# Side-chain replacements in an antibody Fv modelled against ribosomal protein uL24

A glutamate on a short helix stands out in this site, an acidic side chain amid lysines, arginines and exposed hydrophobic groups. It belongs to the target, large ribosomal subunit protein uL24 from the Patescibacteria group, possibly represented here by a single domain. Every structure and every effect on binding is a computational call from a prediction model, and none is measured.

Target sequence: MKLKVNDTIEVLSGRDKGKRGKVTQFFRPEGLVVVEGVNIRFKHLRARRRGEVGQRVQFAAPLQLAKVQLICPHCNKRTSVAATMVDDKRVRSCKKCSQAI

Starting Fv: VH: DVQLQESGPSLVKPSQTLSLTCSVTGDSVALSGWSWIRKFPGNRLEYMGYVNLNGETYYNPSLKSRISITRDTSKNQYYLDLNSVTTEDTATYYCANRVEGYWGQGTLVTVSA VL: DIVLTQSPATLSVTPGNSVSLSCRASQSVSDDLHWYQQKSHESPRLLIKYATQLQSGIPSRFSGSGSGTDFTLSINSVETEDFGMYFCQQSDSLPFTFGGGTKLEIK

Here is the predicted structure of the unmutated complex.
């Protein structure tokens, strides 16, 4: 079962190890994910017109999916998911607390 | 505000290379992902490929080795090259930001002898 | 390739009424399904990303739902500026693909 946008994850390694954040975007073919507050970088935006000041803005850069793990919203633990059937629909369920995620 | 503008020839002869430029303002080409998408007569859209912020590219297999997407971060531009064109490559070509969903106005390219 | 099938091909509606547009994928795309609007002589505009998330600057009368293979774009109380083409696009698997579109027109 795949992670989805709006899942909460915990970073497992690297500079941001232990941080939790909400998934906002995927780069699925590359195996990358964007997480709020994680892997923050800066970019310089050039001034559009002569005489205006360029801007420096923050953004959350992608990080490897292998470096994150889902946090169950019900039991608040790092977990993996199983596929289960609820009302004839496949849903993700937490392997630690068995609730649908 | 992010703005994208396609430029290049509107007419290309069969067997030649179609080369287009996307000029980007309001964002850094080096720090985002950028796509080329085309719309055929009859409103069918095809995702041609993209270049990621690390410079890696991904191409639609239907275009095989005919497609190349490159960038020049010092000019804040990225490019499409499509080799060995045929009349079936006649389409409106769009550049687009992969992440935030901004598109250029599009440029019609006709492939005709 | 993942085929996205949009229905209906054309949808006629009186302004003020609500509509739903369907996009069905030939295999699961999880939530990686996006909706675009394209009016005549304009660039496509992103409306909904990741099935349900309204893009900044898009009116709240637009909403998206669904997951996996069945997705819906809903427009509550259609306004005259909403008429045009609507496309779905998946970003789950390469090659990324678009649906054939739904034309929304005045009844």
């Amino acid at each position: 079962m795949k992670l989805k946008v709006n899942d909460t994850i915990e970073v497992l390694s690297g500079r941001d190890k232990g941080k939790r954040g909400k998934v906002t975007q995927f780069f699925r073919p590359e195996g990358l994910v964007v997480v709020e507050g994680v892997n923050i970088r800066f970019k310089h935006l050039r001034a559009r017109r002569r005489g205006e000041v360029g801007q420096r803005v923050q953004f959350a850069a992608p990080l490897q999916l292998a470096k994150v793990q889902l946090i169950c919203p019900h039991c608040n633990k790092r977990t993996s998911v199983a596929a289960t059937m609820v009302d004839d629909k496949r849903v993700r369920s937490c392997k630690k607390c068995s609730q649908a995620i | 505000d992010v703005q994208l503008q396609e430029s290049g020839p509107s007419l290309v002869k069969p067997s030649q290379t179609l080369s287009l430029t996307c000029s980007v303002t309001g964002d850094s080409v080096a720090l985002s992902g950028w796509s080329w998408i085309r719309k055929f007569p009859g409103n069918r859209l095809e995702y041609m490929g993209y270049v990621n912020l690390n410079g890696e590219t991904y191409y639609n297999p239907s275009l095989k080795s005919r497609i190349s997407i490159t960038r020049d971060t010092s000019k804040n531009q990225y490019y499409l090259d499509l080799n060995s064109v045929t009349t079936e490559d006649t389409a409106t070509y769009y550049c687009a930001n992969r992440v935030e969903g901004y598109w250029g106005q599009g440029t019609l390219v006709t492939v005709s002898a | 390739d993942i085929v996205l099938t949009q229905s209906p091909a054309t949808l006629s509606v009186t302004p003020g009424n609500s509509v739903s547009l369907s996009c069905r994928a030939s295999q699961s795309v999880s939530d990686d399904l996006h909706w675009y609007q394209q009016k005549s002589h304009e660039s496509p505009r992103l409306l909904i990303k990741y099935a349900t998330q309204l893009q900044s600057g898009i009116p709240s009368r637009f909403s998206g739902s669904g997951s996996g293979t069945d997705f819906t774009l809903s427009i509550n109380s259609v306004e005259t500026e909403d008429f045009g083409m609507y496309f779905c696009q998946q970003s789950d698997s390469l090659p990324f693909t678009f649906g054939g579109g739904t034309k929304l027109e005045i009844k």

Numbering runs sequentially along each chain and follows no antibody scheme. Binder residues carry VH or VL, and unlabelled residues belong to the target.

In the starting model, the glutamate, E30, pairs with VH R98 and accepts hydrogen bonds from VH Y50 and VH N52. Beside it, P29 rests against VL L94 and VL F96. Binder aspartates form salt bridges with K2, R28 and K43, while VH L31 lies on K43 and F59, and VH L53 on P62. Each mutant is built from, and compared with, the working design, the best one so far.

## 1. VH position 27

The first replacement is D to R at position 27 of VH, in CDR-H1, where the aspartate forms a salt bridge with K43. The mutant is predicted to bind far worse and is dropped. The model cannot place it on the target with confidence, so its contacts are unknown. The likely cause is that a positive side chain now faces the lysine, turning attraction into repulsion.

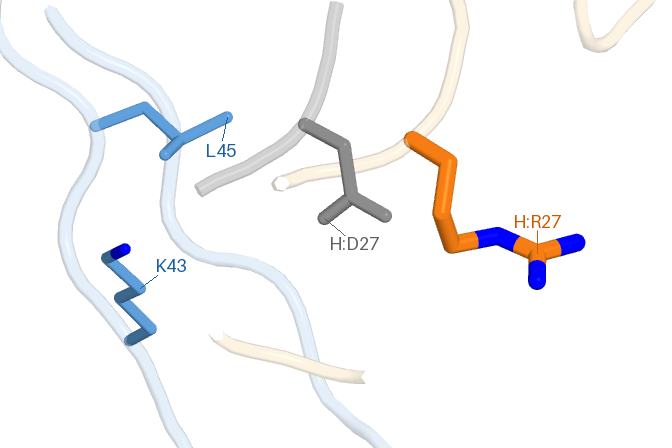
D to R at VH 27 beside K43 and L45, with the old side chain gray, the new one orange and target residues blue. The close-ups each come from a single predicted structure, whose polar contacts are dashed; the text counts only contacts that most of the models share.

## 2. VH position 28

Next door, the replacement is S to D at position 28 of VH. The serine only grazes L45. The result is a predicted gain, and this mutant becomes the working design. The aspartate lies at the fringe of K43, H44 and L45 without forming a salt bridge. Extra negative charge near the lysine may help, since electrostatic attraction needs no direct contact.

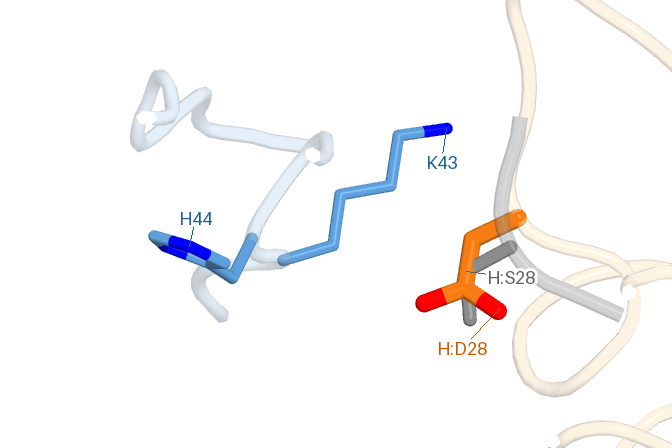
S to D at VH 28, with K43 and H44.

## 3. VH position 54 and VL position 96

This mutant combines N to F at position 54 of VH with F to L at position 96 of VL. The asparagine, in CDR-H2, has no lasting contact, while the phenylalanine, in CDR-L3, rests on P29. The pair is predicted to stabilize the complex, and both are carried forward.

VH F54 just reaches L32, and VL L96 loses touch with P29. Elsewhere, VH Y58 settles against E30 and VL D92 adds a salt bridge to R28. A small adjustment of the whole interface may explain the gain, which cannot be assigned to either replacement.

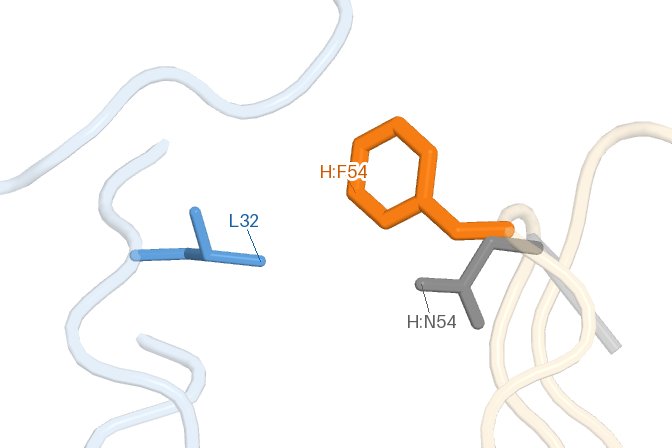
N to F at VH 54, with L32.

## 4. VH positions 56 and 99

The replacements, both in VH, are E to K at position 56 and V to P at position 99. The glutamate has no steady partner, and the valine, in CDR-H3, lies against Q25 and F27. Predicted binding is about the same, so neither is kept. The lysine also finds no partner, and the proline retains Q25 but loses F27. That packing appears dispensable, although the two replacements could offset each other.

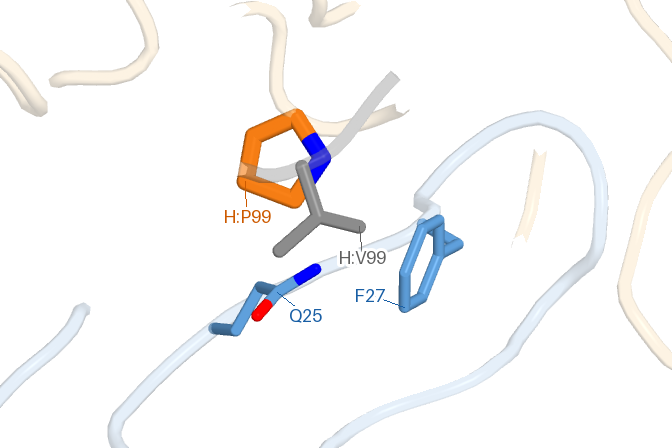
V to P at VH 99, with Q25 and F27.

## 5. VH position 50 and VL position 92

Here Y to R at position 50 of VH accompanies D to E at position 92 of VL. The tyrosine packs against E30 and hydrogen-bonds to it, and the aspartate bridges K2 and R28. By the model, this mutant is much less likely to bind, and it is set aside.

VH R50 does form a salt bridge with E30, but the ring packing is gone, as is the hydrogen bond from VH N52. VL E92 pairs with K2 alone. Because E30 already has VH R98 as a partner, another arginine may disturb its surroundings more than it helps. The share of each replacement is unresolved.

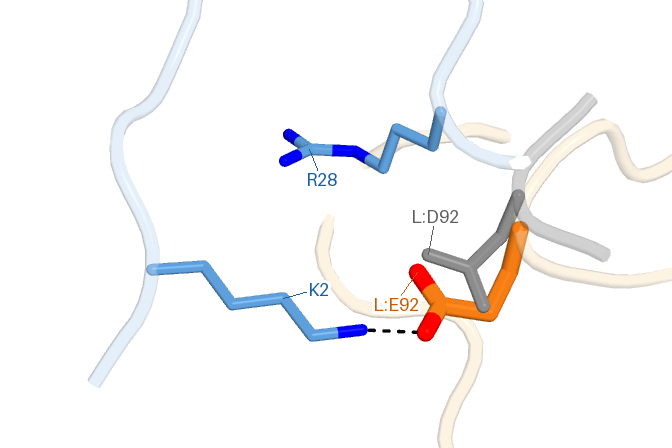
D to E at VL 92, with K2 and R28.

## 6. VH position 56

E to K at position 56 of VH now comes alone, again replacing a glutamate with no stable target contact. Predicted binding is essentially unchanged, and the working design stands. The lysine stays clear of the target, which probably explains why reversing the charge matters so little. This also suggests that the proline in mutant 4 is roughly neutral.

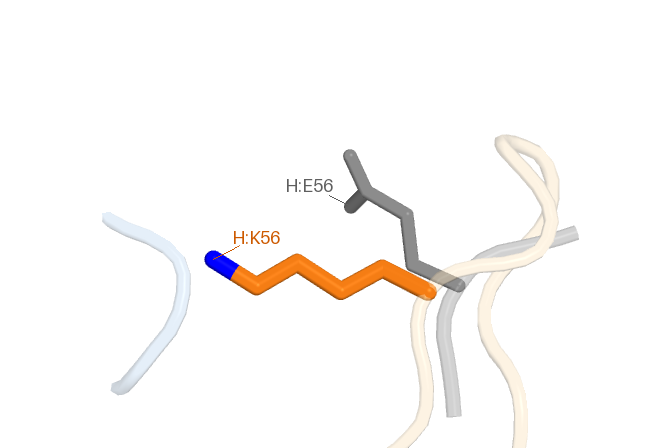
E to K at VH 56, with no target residue near enough to draw.

## 7. VH position 100

The replacement is E to K at position 100 of VH, in CDR-H3. This glutamate likewise makes no persistent contact. A large predicted loss follows, and the lysine is not retained. It comes close to K43, and the hydrogen bond between VH N52 and E30 disappears. Repulsion between the lysines plausibly shifts the fit. A position without contacts can thus still matter when a new side chain can reach a target charge.

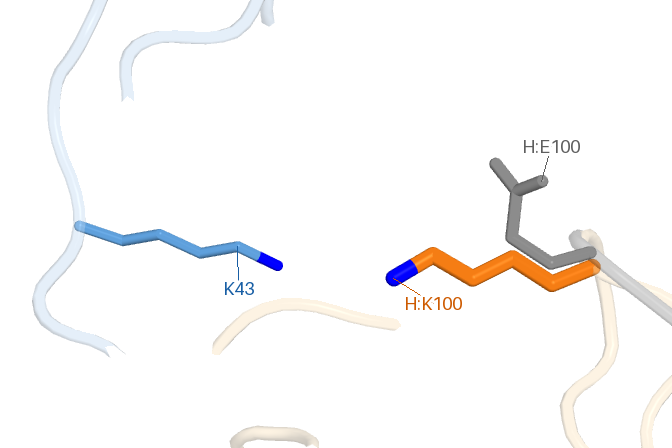
E to K at VH 100, with K43.

## 8. VH position 99 and VL position 92

This mutant pairs V to I at position 99 of VH with D to Q at position 92 of VL. The valine contacts Q25 and F27, and the aspartate pairs with K2 and R28. The model expects binding to hold level, and neither replacement is adopted.

VH I99 keeps the F27 packing and hydrogen-bonds to Q25 through its backbone. VL Q92 trades its predecessor's salt bridges for a hydrogen bond to K2. Negative charge at VL 92 seems unnecessary, unless the isoleucine compensates for its removal.

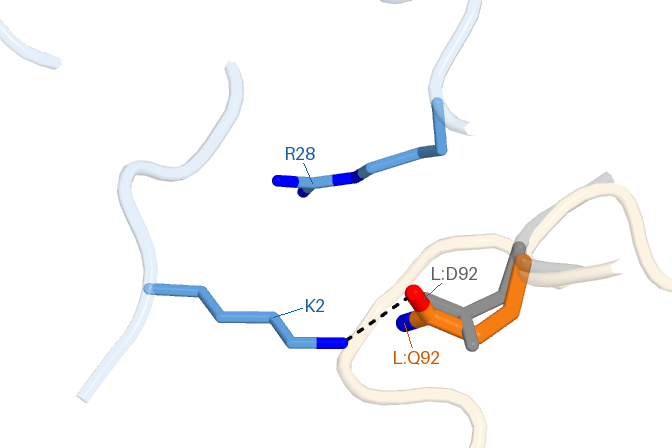
D to Q at VL 92, with K2 and R28.

## 9. VH position 54

The replacement is F to Y at position 54 of VH, whose ring only brushes L32. Predicted stability barely moves, so phenylalanine stays. The tyrosine sits more firmly on L32 and hydrogen-bonds to the backbone of P62, while VH V99 exchanges its packing on Q25 for a backbone hydrogen bond. The added contacts may merely repay the cost of taking polar groups out of water.

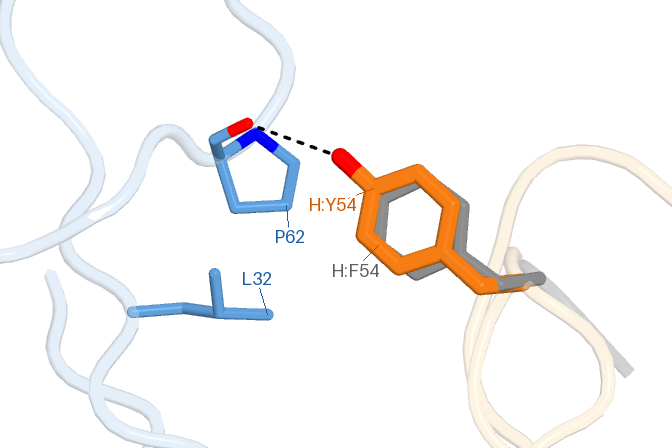
F to Y at VH 54, with L32 and P62.

## 10. VH positions 28 and 58 and VL position 32

VH receives D to R at position 28 and Y to I at position 58, and VL receives D to Q at position 32. In the working design, VH D28 skims H44 and L45, VH Y58 lies against E30, and VL D32 both packs and forms a salt bridge with R28. The combination is predicted to destabilize the complex severely and is discarded.

No reliable binding arrangement emerges. Making the binder more positive against a basic surface is a plausible cause, but losing the ring beside E30 could also contribute.

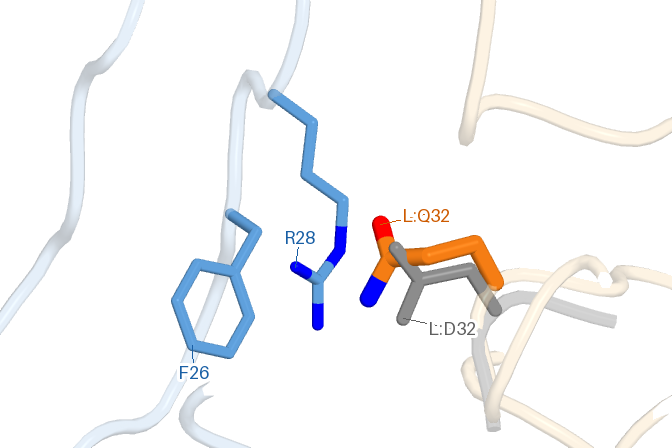
D to Q at VL 32, with F26 and R28.

## 11. VH positions 27 and 31

Both replacements fall in VH, within CDR-H1: D to L at position 27 and L to M at position 31. The aspartate pairs with K43, and the leucine covers K43 and F59. This mutant is expected to be a weaker binder and goes no further.

VH M31 preserves the leucine's contacts and VH F54 gains packing on P62, but VH L27 has no steady partner. The missing salt bridge is the likelier cause, consistent with mutant 1, though the methionine is not tested separately.

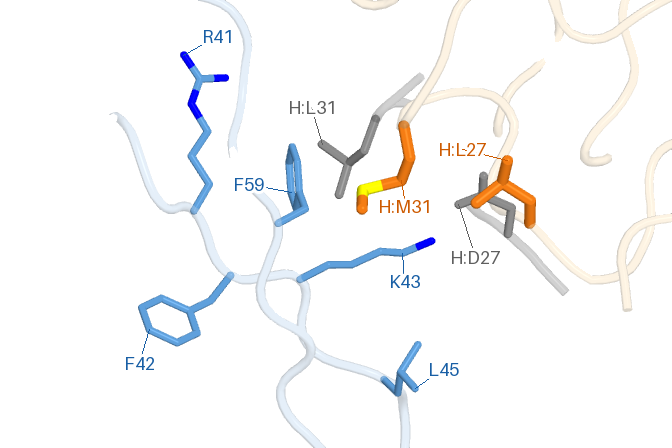
L to M at VH 31 and D to L at VH 27, with R41, F42, K43, L45 and F59.

## 12. VH position 31 and VL positions 31 and 50

The replacements are L to Q at position 31 of VH, D to Y at position 31 of VL, and Y to I at position 50 of VL. The leucine rests on K43 and F59, and the aspartate on K4. The tyrosine lies against V5 and Q25 and hydrogen-bonds to the backbone of F26. The predicted loss is large, and the working design is unchanged.

Each new side chain keeps its predecessor's packing partners, VH Q31 adds a hydrogen bond to R41, and VH D28 closes on K43. However, VL I50 cannot bond to F26, and VH V99 stops packing on Q25. The lost hydrogen bond, a polar amide against F59 and the removal of an acid near K4 are all possible causes.

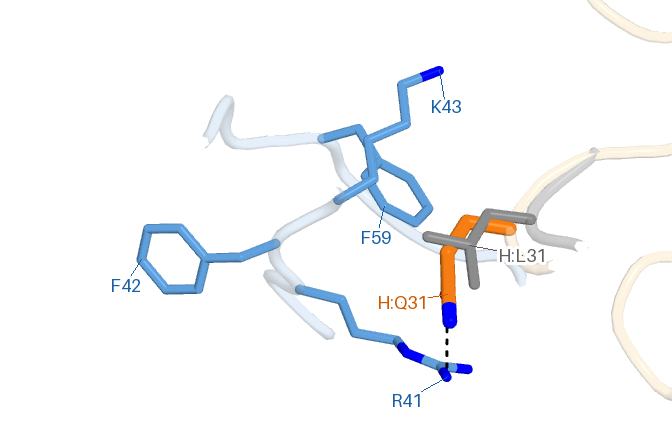
L to Q at VH 31, with R41, F42, K43 and F59.

## 13. VH positions 26 and 50 and VL position 92

This mutant carries G to Y at position 26 and Y to F at position 50 of VH, plus D to M at position 92 of VL. The glycine is marginally in touch with L45 and R48, the tyrosine packs and hydrogen-bonds with E30, and the aspartate bridges K2 and R28. It is predicted to bind better and becomes the working design.

VH Y26 lies against R48 and hydrogen-bonds to it. VH F50 still packs on E30, now joined by VH N52, and VL M92 lies along K2 and R28, whose long aliphatic stems can suit a methionine. VH V99 gives up its packing for a backbone hydrogen bond to Q25. The new hold on R48 may contribute, but no replacement is isolated. Comparison with mutant 5 suggests that the ring at VH 50 matters more than its hydroxyl.

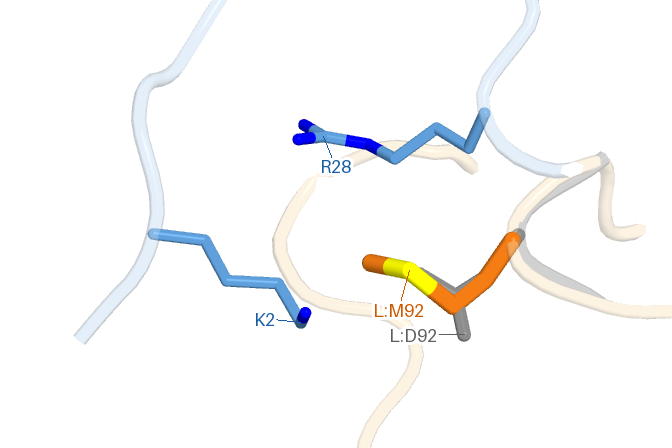
D to M at VL 92, with K2 and R28.

## 14. VH position 98

The replacement is R to T at position 98 of VH. This CDR-H3 arginine lies against F27 and forms a salt bridge with E30. The mutant is expected to be a much weaker binder, so the arginine remains.

The short threonine holds neither partner, and VH Y58 also leaves E30. VH V99 reverts from its backbone hydrogen bond to packing on Q25 and F27, evidently too little to compensate. Arginine probably suits this spot because it offers both a long surface for the ring and a charge for the carboxylate.

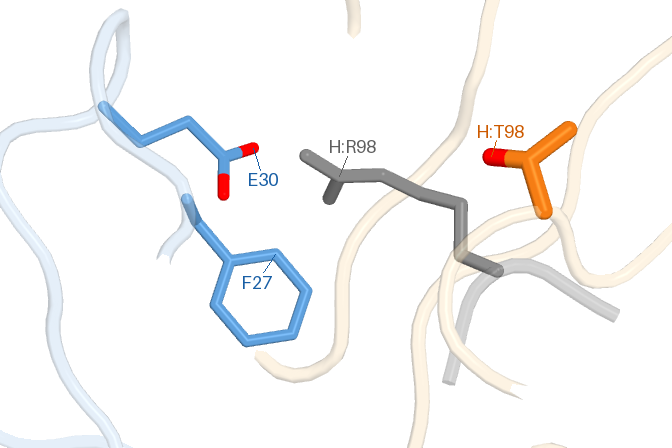
R to T at VH 98, with F27 and E30.

## 15. VL position 53

In CDR-L2, the replacement is Q to T at position 53 of VL, where the glutamine lightly meets V5 and N6. The model sees no appreciable change in binding, and the glutamine is retained. Threonine makes no steady contact, and VH E56 drifts near the like-charged E30 without evident penalty. This position appears peripheral.

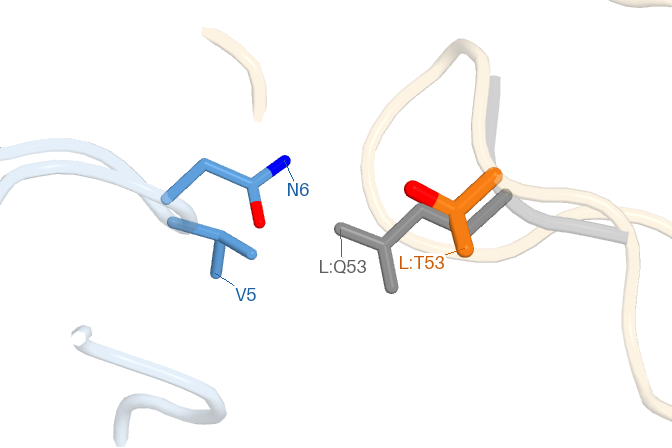
Q to T at VL 53, with V5 and N6.

## The resulting design

The best design overall is mutant 13, which carries Y26, D28, F50 and F54 in VH and M92 and L96 in VL as its replacements. It is predicted to bind far better than the starting Fv, with a confidently modelled interface.

Final Fv: VH: DVQLQESGPSLVKPSQTLSLTCSVTYDDVALSGWSWIRKFPGNRLEYMGFVNLFGETYYNPSLKSRISITRDTSKNQYYLDLNSVTTEDTATYYCANRVEGYWGQGTLVTVSA VL: DIVLTQSPATLSVTPGNSVSLSCRASQSVSDDLHWYQQKSHESPRLLIKYATQLQSGIPSRFSGSGSGTDFTLSINSVETEDFGMYFCQQSMSLPLTFGGGTKLEIK

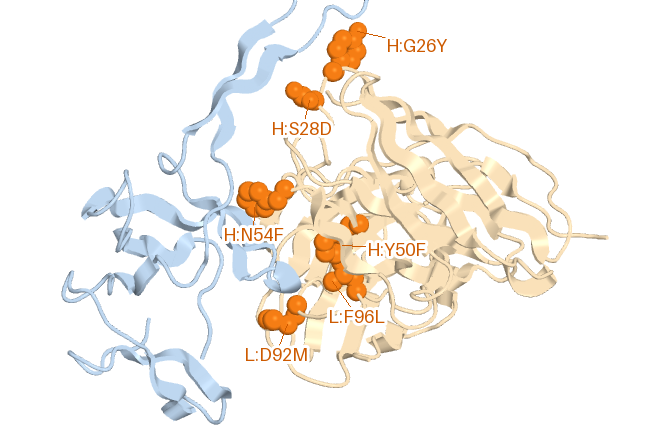
The final complex, with the target pale blue, the binder pale orange and side chains that differ from the start as orange spheres.

## What the predictions favor at this site

The predictions favor an arginine at VH 98 that spans F27 and E30, and an aspartate at VH 27 facing K43. Around E30, the preferred designs keep aromatic rings at VH 50 and VH 58 and a hydrogen bond from VH N52. An acid at VH 28 improves predicted binding over serine.

Evidence from combined replacements is less direct. It supports tyrosine at VH 26 against R48, a hydrophobic side chain at VH 31 over F59, aspartate at VL 32 for R28, and tyrosine at VL 50 to reach the F26 backbone. VL 92 can be uncharged, and methionine there fits along K2 and R28. VH 54 accepts phenylalanine or tyrosine near L32, while VH 56, VH 99 and VL 53 tolerate the alternatives tried.

The clearest things to avoid, by the model, are positive charge near K43, especially at VH 27 or VH 100, and a short side chain in place of VH R98. Another arginine at VH 50 is also suspect, even though it forms a salt bridge with E30.